Fitting a minibinder to a sea cucumber SRCR domain

An arginine sits in a loop of the SRCR domain-containing protein from Holothuria leucospilota, the one positive charge in a site rich in leucine, serine and threonine. This protein was the target for a 65-residue minibinder. The structures described here were computed rather than measured, as was every judgment that a mutation strengthened, weakened or preserved binding.

Target sequence: MLSRYTGDGIQGIRIADGLSNSSGRVEVLVFGEWGTLCDDSWDLLDAMVVCKQLGYQTALTGPREAYFGRGTGLIWMDNVQCRGNEVSLSECSQPPLGEHDCDHSKDAGVVCGGKNIHPRLAESNRNYRYFGNLDIKV

Starting binder: QNRSRQIELFKELQERYKDNPKLIPKLDDKGLTLIMTDIGERIPIPEDITRKDFDLMLENIEALQ

The predicted pose of the binder on its target:
Amino acid sequence: MLSRYTGDGIQGIRIADGLSNSSGRVEVLVFGEWGTLCDDSWDLLDAMVVCKQLGYQTALTGPREAYFGRGTGLIWMDNVQCRGNEVSLSECSQPPLGEHDCDHSKDAGVVCGGKNIHPRLAESNRNYRYFGNLDIKV
Amino acid sequence: QNRSRQIELFKELQERYKDNPKLIPKLDDKGLTLIMTDIGERIPIPEDITRKDFDLMLENIEALQ
């Protein structure tokens, strides 16, 4: 049984409010609603999965405690424990979507490095950079 | 205690990148940051970063060069 938590509910991923297109607060789209990730157990391996999913070569750091500012709405994920080599955040070990004991003062972020290898997603507004298993407009 | 560790990491970064003008460590009252001057990116280094993650971070940065 592999469905402790599945990624079936994660429809997209983006980073927001960074100083560049390659950094920002991590947000995921679940049930049509963008929400944040809590920084409990958040580390460089988690950041690496997010950055690679967004099309960067790697992560340089995973800032915690709302380094890029507090998000709004729901907190979709908490206690994410990636090995660092997953192809998507949905493959990482984690509690059920929406389960957390956090507030937005603990919103997780990333600083990604390297060239973006998904050119069709390169045009993003400085507030948001979008990826997902769905076609998501910037 | 965490400040002392930040000073040690800062000195390590200074020595490691002393001949690399593209990677400038900075330590101030907001914490330790490694600045990538060619792209203007700032890499904040968590005060509780593990040795494993610090080494992996540097490996990742250097692989981009």
């Amino acid at each position: 049984m592999l469905s402790r938590y599945t990624g079936d509910g994660i429809q997209g991923i983006r980073i927001a409010d960074g100083l560049s297109n390659s950094s920002g607060r991590v947000e995921v789209l679940v049930f049509g609603e963008w929400g944040t990730l809590c920084d409990d157990s958040w580390d460089l391996l988690d950041a690496m999965v997010v950055c690679k999913q967004l099309g960067y070569q790697t992560a340089l750091t995973g800032p915690r405690e709302a380094y890029f500012g507090r998000g709004t709405g729901l907190i979709w994920m908490d206690n994410v424990q990636c090995r660092g080599n997953e192809v998507s955040l949905s493959e990482c070990s984690q509690p059920p979507l929406g389960e957390h004991d956090c507030d937005h003062s603990k919103d997780a972020g990333v600083v990604c490095g390297g060239k973006n290898i998904h050119p069709r997603l390169a045009e993003s507004n400085r507030n948001y950079r979008y990826f997902g298993n769905l076609d998501i407009k910037v | 205690q965490n400040r002392s560790r930040q000073i040690e990491l800062f000195k390590e970064l200074q020595e490691r990148y002393k001949d690399n003008p593209k990677l400038i460590p900075k330590l101030d009252d907001k914490g330790l940051t490694l600045i990538m001057t060619d792209i203007g990116e700032r890499i904040p280094i968590p005060e509780d970063i593990t040795r494993k993650d610090f080494d992996l971070m540097l490996e990742n940065i250097e692989a981009l060069q």

At the start, the binder's third strand lay against target L60 and T61, its second helix reached from target L44 to G114, and D48 in the connecting loop paired with the target's arginine, R64. Each candidate was made by mutating the baseline, the best binder so far, and was compared with it.

Where T50D was made, predicted affinity was preserved. Neither threonine nor aspartate at this binder loop position kept steady contact with the target, so the new charge had no evident partner. The baseline kept T50.

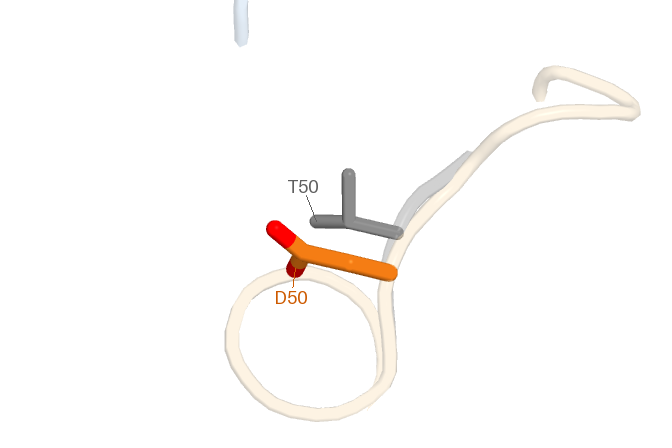
T50D, with the old side chain gray and the new one orange; target residues, blue in close-ups, are too distant to appear here. In every panel, a dashed line is a polar contact in that particular model; the text counts only contacts that most of the models share.

Given E41R+D48E+L56F, the binder was expected to bind far worse. No reliable pose emerged. In the baseline, E41 hydrogen-bonded to target S20, D48 paired with target R64, and L56 rested on target L44 and M48. The charge reversal, the longer acid or the bulky ring could each have been responsible, and none was kept.

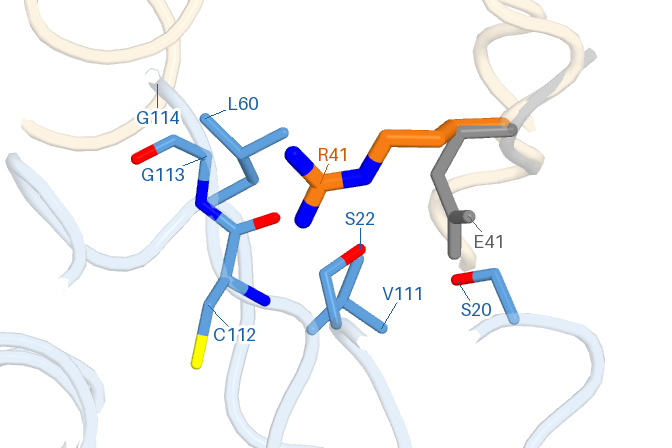
E41R laid onto the baseline pose, near target S20, S22, L60 and V111.

Here E47S raised predicted binding. This binder loop position had no lasting target contact as either glutamate or serine, so the contacts did not explain the gain. S47 entered the baseline.

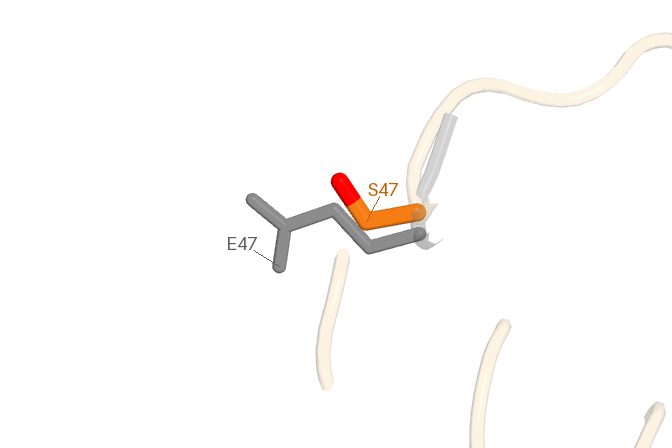
E47S, with no target residue close enough to draw.

With R42K+L56I+L64M, computed affinity fell sharply. The binder could no longer be placed with confidence. Previously, its R42 had touched target L19, its L56 had met target L44 and M48, and its L64 had covered target Q57, L60, G113 and G114. Each swap preserved charge or hydrophobic character, which suggested that shape mattered, though no single mutation could be blamed. All were dropped.

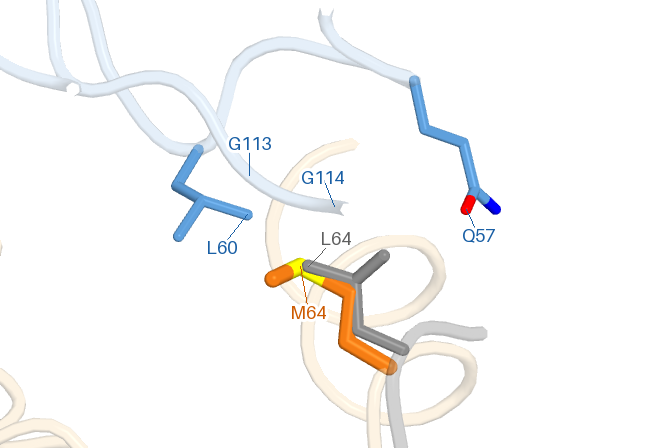
L64M laid onto the baseline pose, beside target Q57, L60, G113 and G114.

A binder given L56V was predicted to bind worse. From the second helix, leucine had reached both target L44 and M48, whereas valine reached only L44. Binder E41 also lost its hydrogen bond to target S20, and binder L64 lost touch with target Q57. Valine was probably too short for this hydrophobic patch, and leucine stayed.

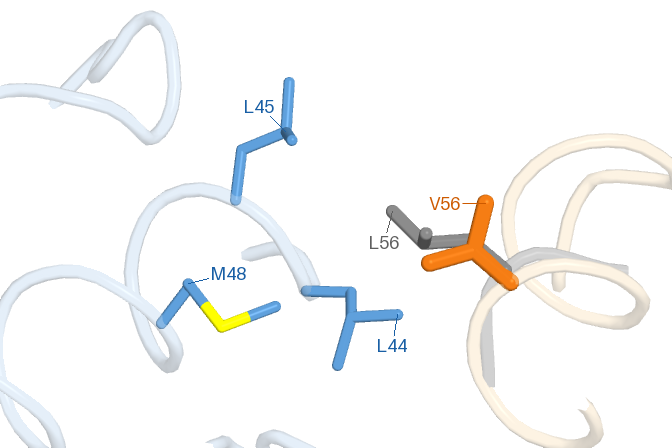
L56V facing target L44, L45 and M48.

Next, R5E strengthened modelled binding. It reversed a charge in the binder's first helix, where neither side chain steadily touched the target. An effect on the fold or on long-range electrostatics was possible, but the contacts offered no answer. E5 joined S47 in the baseline.

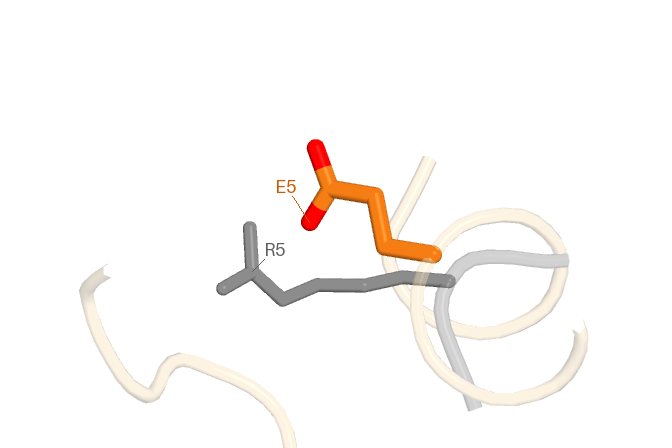
R5E, with no target residue near enough to show.

Where E41Q+P44R+L64D was introduced, predicted affinity dropped steeply. There was no dependable pose to inspect. Binder E41 had hydrogen-bonded to target S20 and S23, while binder P44 had made a backbone hydrogen bond to target T61 and nestled against T61, P63 and Y67. Binder L64 had also covered uncharged surface. Charges may have suited these last two spots poorly, but the effects could not be separated, and the baseline stood.

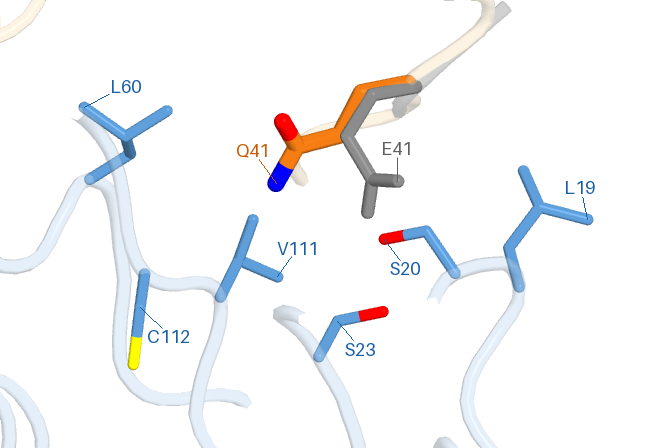
E41Q laid onto the baseline pose, near target S20, S23 and V111.

Carrying E41I+R42E+I43H, the binder was expected to hold the target far less well. Isoleucine's side chain cannot hydrogen-bond, and it only grazed target S20 where glutamate had bonded to S20 and S23. Binder E42 brushed target L19, and binder H43 lay on target L60, T61 and V111. The second helix gained contacts with target L44 and T61, while binder P44 stopped packing against T61. The lost hydrogen bonds were one plausible cause, and the set was discarded.

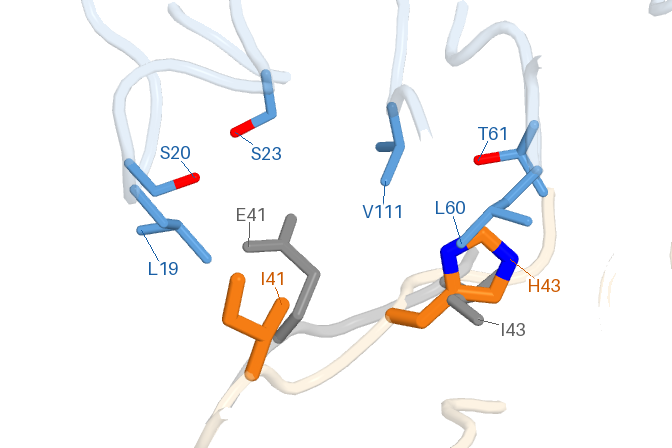
I43H and E41I among target S20, S23, L60, T61 and V111.

In the next candidate, R42N+I43V+D53E improved predicted binding. Binder D53 had sat near a like charge, target D43. The longer glutamate lay against target D43 and L44, hydrogen-bonded to the L44 backbone and formed a salt bridge with target R64. On the binder strand, N42 remained peripheral and V43 still covered target L60 and T61. Binder M36, E41 and P46 gained contacts with target L60, S22 and R64, respectively. Position 53 changed most visibly, but the credit belonged to the set, and all three were carried forward.

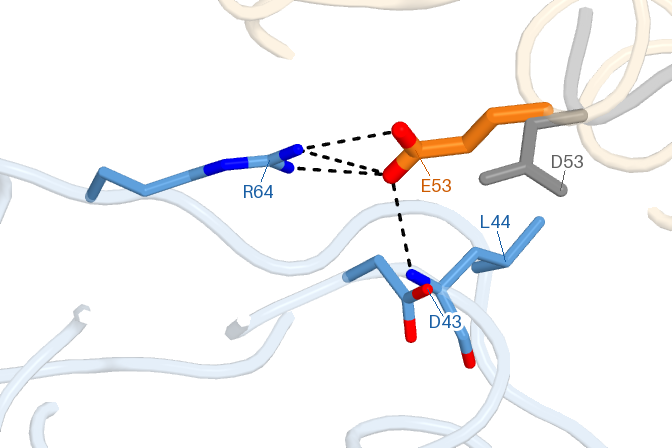
D53E beside target D43, L44 and R64.

With N60A, modelled affinity plunged. From the binder's second helix, asparagine had hydrogen-bonded to target T58 and the backbone of A59. Alanine's methyl group could do neither, and it ended up against target L44 and T61 in a different pose. The amide probably held the helix in register, and it was retained.

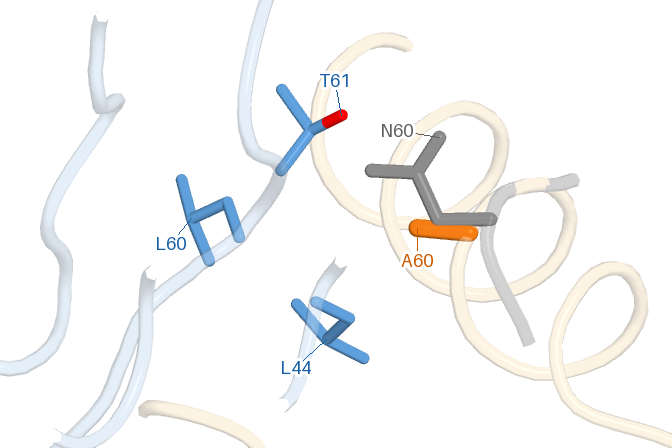
N60A, with the baseline binder laid onto the candidate's pose, near target L44, L60 and T61.

Given E41Q alone, the binder was predicted to bind far worse. Glutamate had hydrogen-bonded to target S20 and S22 and leaned on V111. Glutamine instead lay against target R83, G84 and N85, outside that site, and binder M36 left target L60. Because the two side chains are almost the same size, the serines seemed to favor a charged carboxylate as their hydrogen-bond acceptor. E41 stayed.

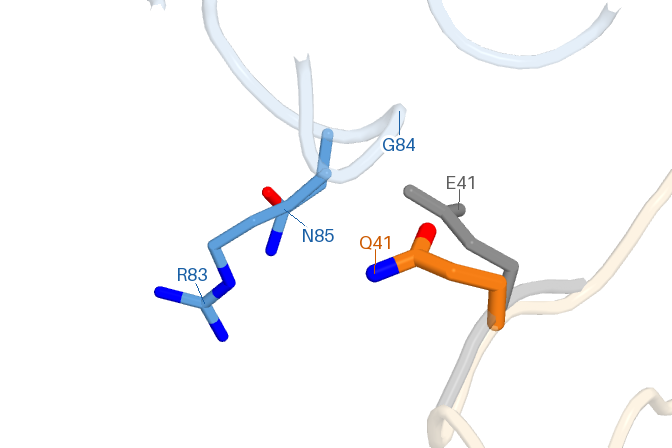
E41Q, with the baseline binder laid onto the candidate's pose, near target R83, G84 and N85.

Here E53Q kept computed binding steady. Glutamine gave up the salt bridge to target R64 and the contacts with target L44, but its amide hydrogen-bonded to target D43. Binder P46 lost touch with target R64, and binder L64 traded target G114 for L60. The new bond may have offset the losses, so this salt bridge appeared dispensable. The baseline kept E53.

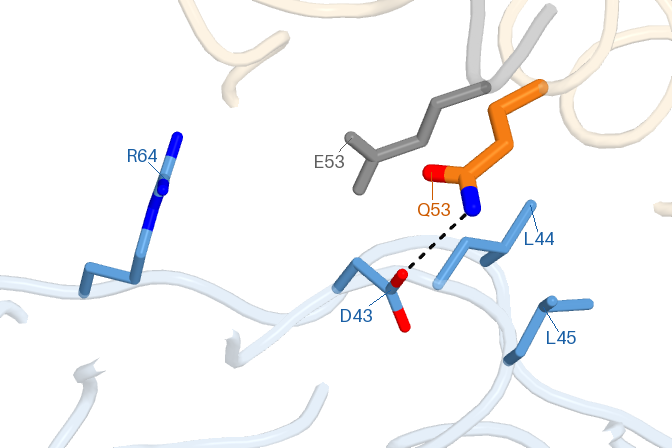
E53Q beside target D43, L44, L45 and R64.

Where L56F was made on its own, predicted affinity declined. Leucine in this baseline touched only target L44, while phenylalanine spread over L44, L45 and M48, and binder L64 gained target T58 and L60. The added contacts did not explain the loss. Taken with the valine result, it suggested a spot suited to leucine's size and shape, and L56 remained.

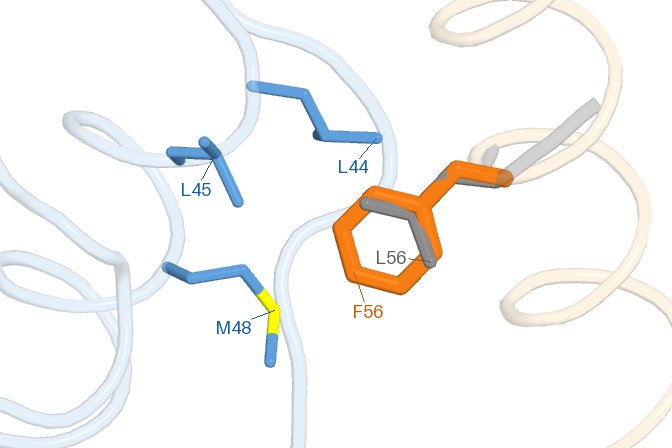
L56F facing target L44, L45 and M48.

A binder given N42E was expected to bind far more weakly. Asparagine had only skimmed target L19, Y67 and V111, and glutamate skimmed target M48 and K52 in a different pose. Such light contacts explained little. Since both arginine and asparagine had been tolerated, a second negative charge next to binder E41 may have been the trouble. N42 was kept.

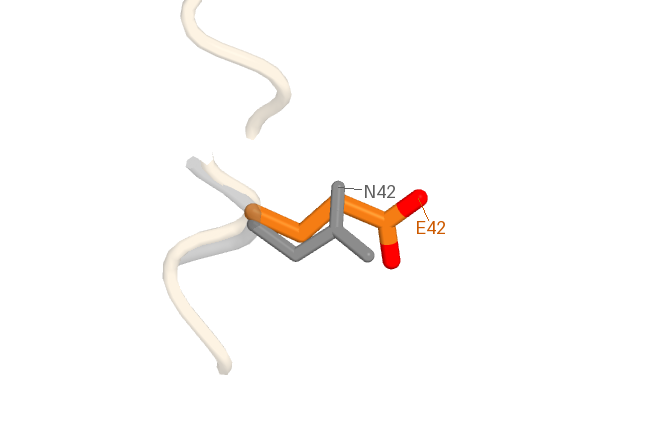
N42E, with the baseline binder laid onto the candidate's pose and no target residue close enough to draw.

Then P46D lowered predicted binding. Like proline, aspartate in this binder loop lay against target R64, and it added a salt bridge, while binder E53 lost its own bridge to R64 and its contact with target D43. E53Q had shed that bridge harmlessly, so losing proline's stiffening of the loop was perhaps the greater cost. The baseline was unchanged.

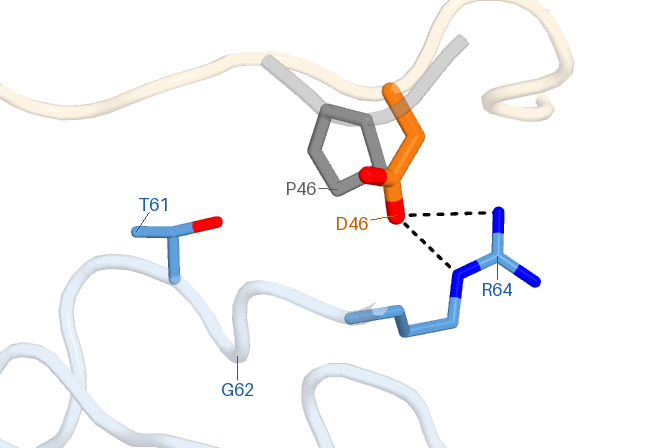
P46D near target T61, G62 and R64.

With V43H+P46E+D48W, computed affinity fell a long way. The pose shifted: binder H43 kept target L60 but lost T61, binder E46 left target R64 and merely brushed P63, and binder W48 lay against R64 without aspartate's salt bridge. Binder P44 also lost its backbone bond to target T61 and its packing on T61 and P63. The mutations together seemed to unseat the strand, and none was adopted.

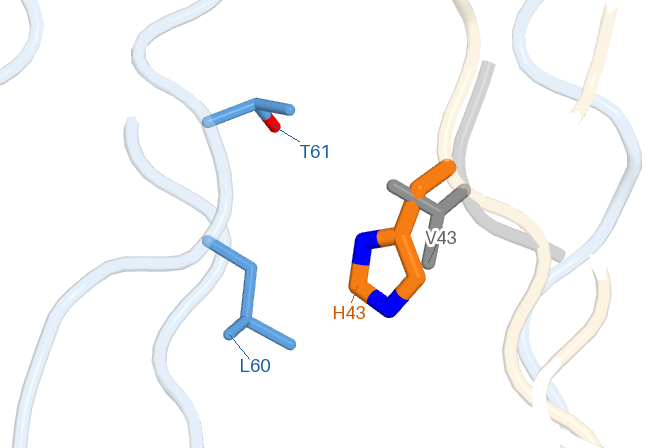
V43H, with the baseline binder laid onto the candidate's pose, beside target L60 and T61.

The best design therefore carried R5E+R42N+I43V+E47S+D53E. It was predicted to bind far better than the starting binder, with a confidently modelled interface.

Final binder: QNRSEQIELFKELQERYKDNPKLIPKLDDKGLTLIMTDIGENVPIPSDITRKEFDLMLENIEALQ

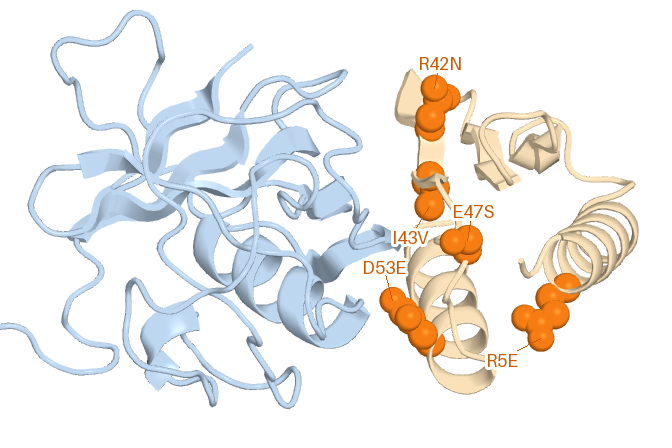
The final complex, with the target pale blue, the binder pale orange and side chains that differ from the start as orange spheres.

Against this target, the predictions favored two polar anchors on the binder: glutamate at 41 for target S20 and S22, and asparagine at 60 for target T58 and A59. They preferred leucine at binder position 56, against target L44, to either valine or phenylalanine. In the best model, binder M36, V43, M57 and I61 gave target L60 and T61 a hydrophobic cover, binder P44 made a backbone bond to T61, and binder L64 lay over target G113 and G114, though none of these was tested alone.

Around target R64, the favored arrangement had binder P46, D48 and either glutamate or glutamine at 53, with D48 also untested alone. Away from the interface, binder E5 and S47 helped for reasons the contacts did not reveal. The predictions argued against neutralizing binder E41, trimming N60, or placing an acid at 42 or 46, and they did not reliably reward extra packing or a new salt bridge.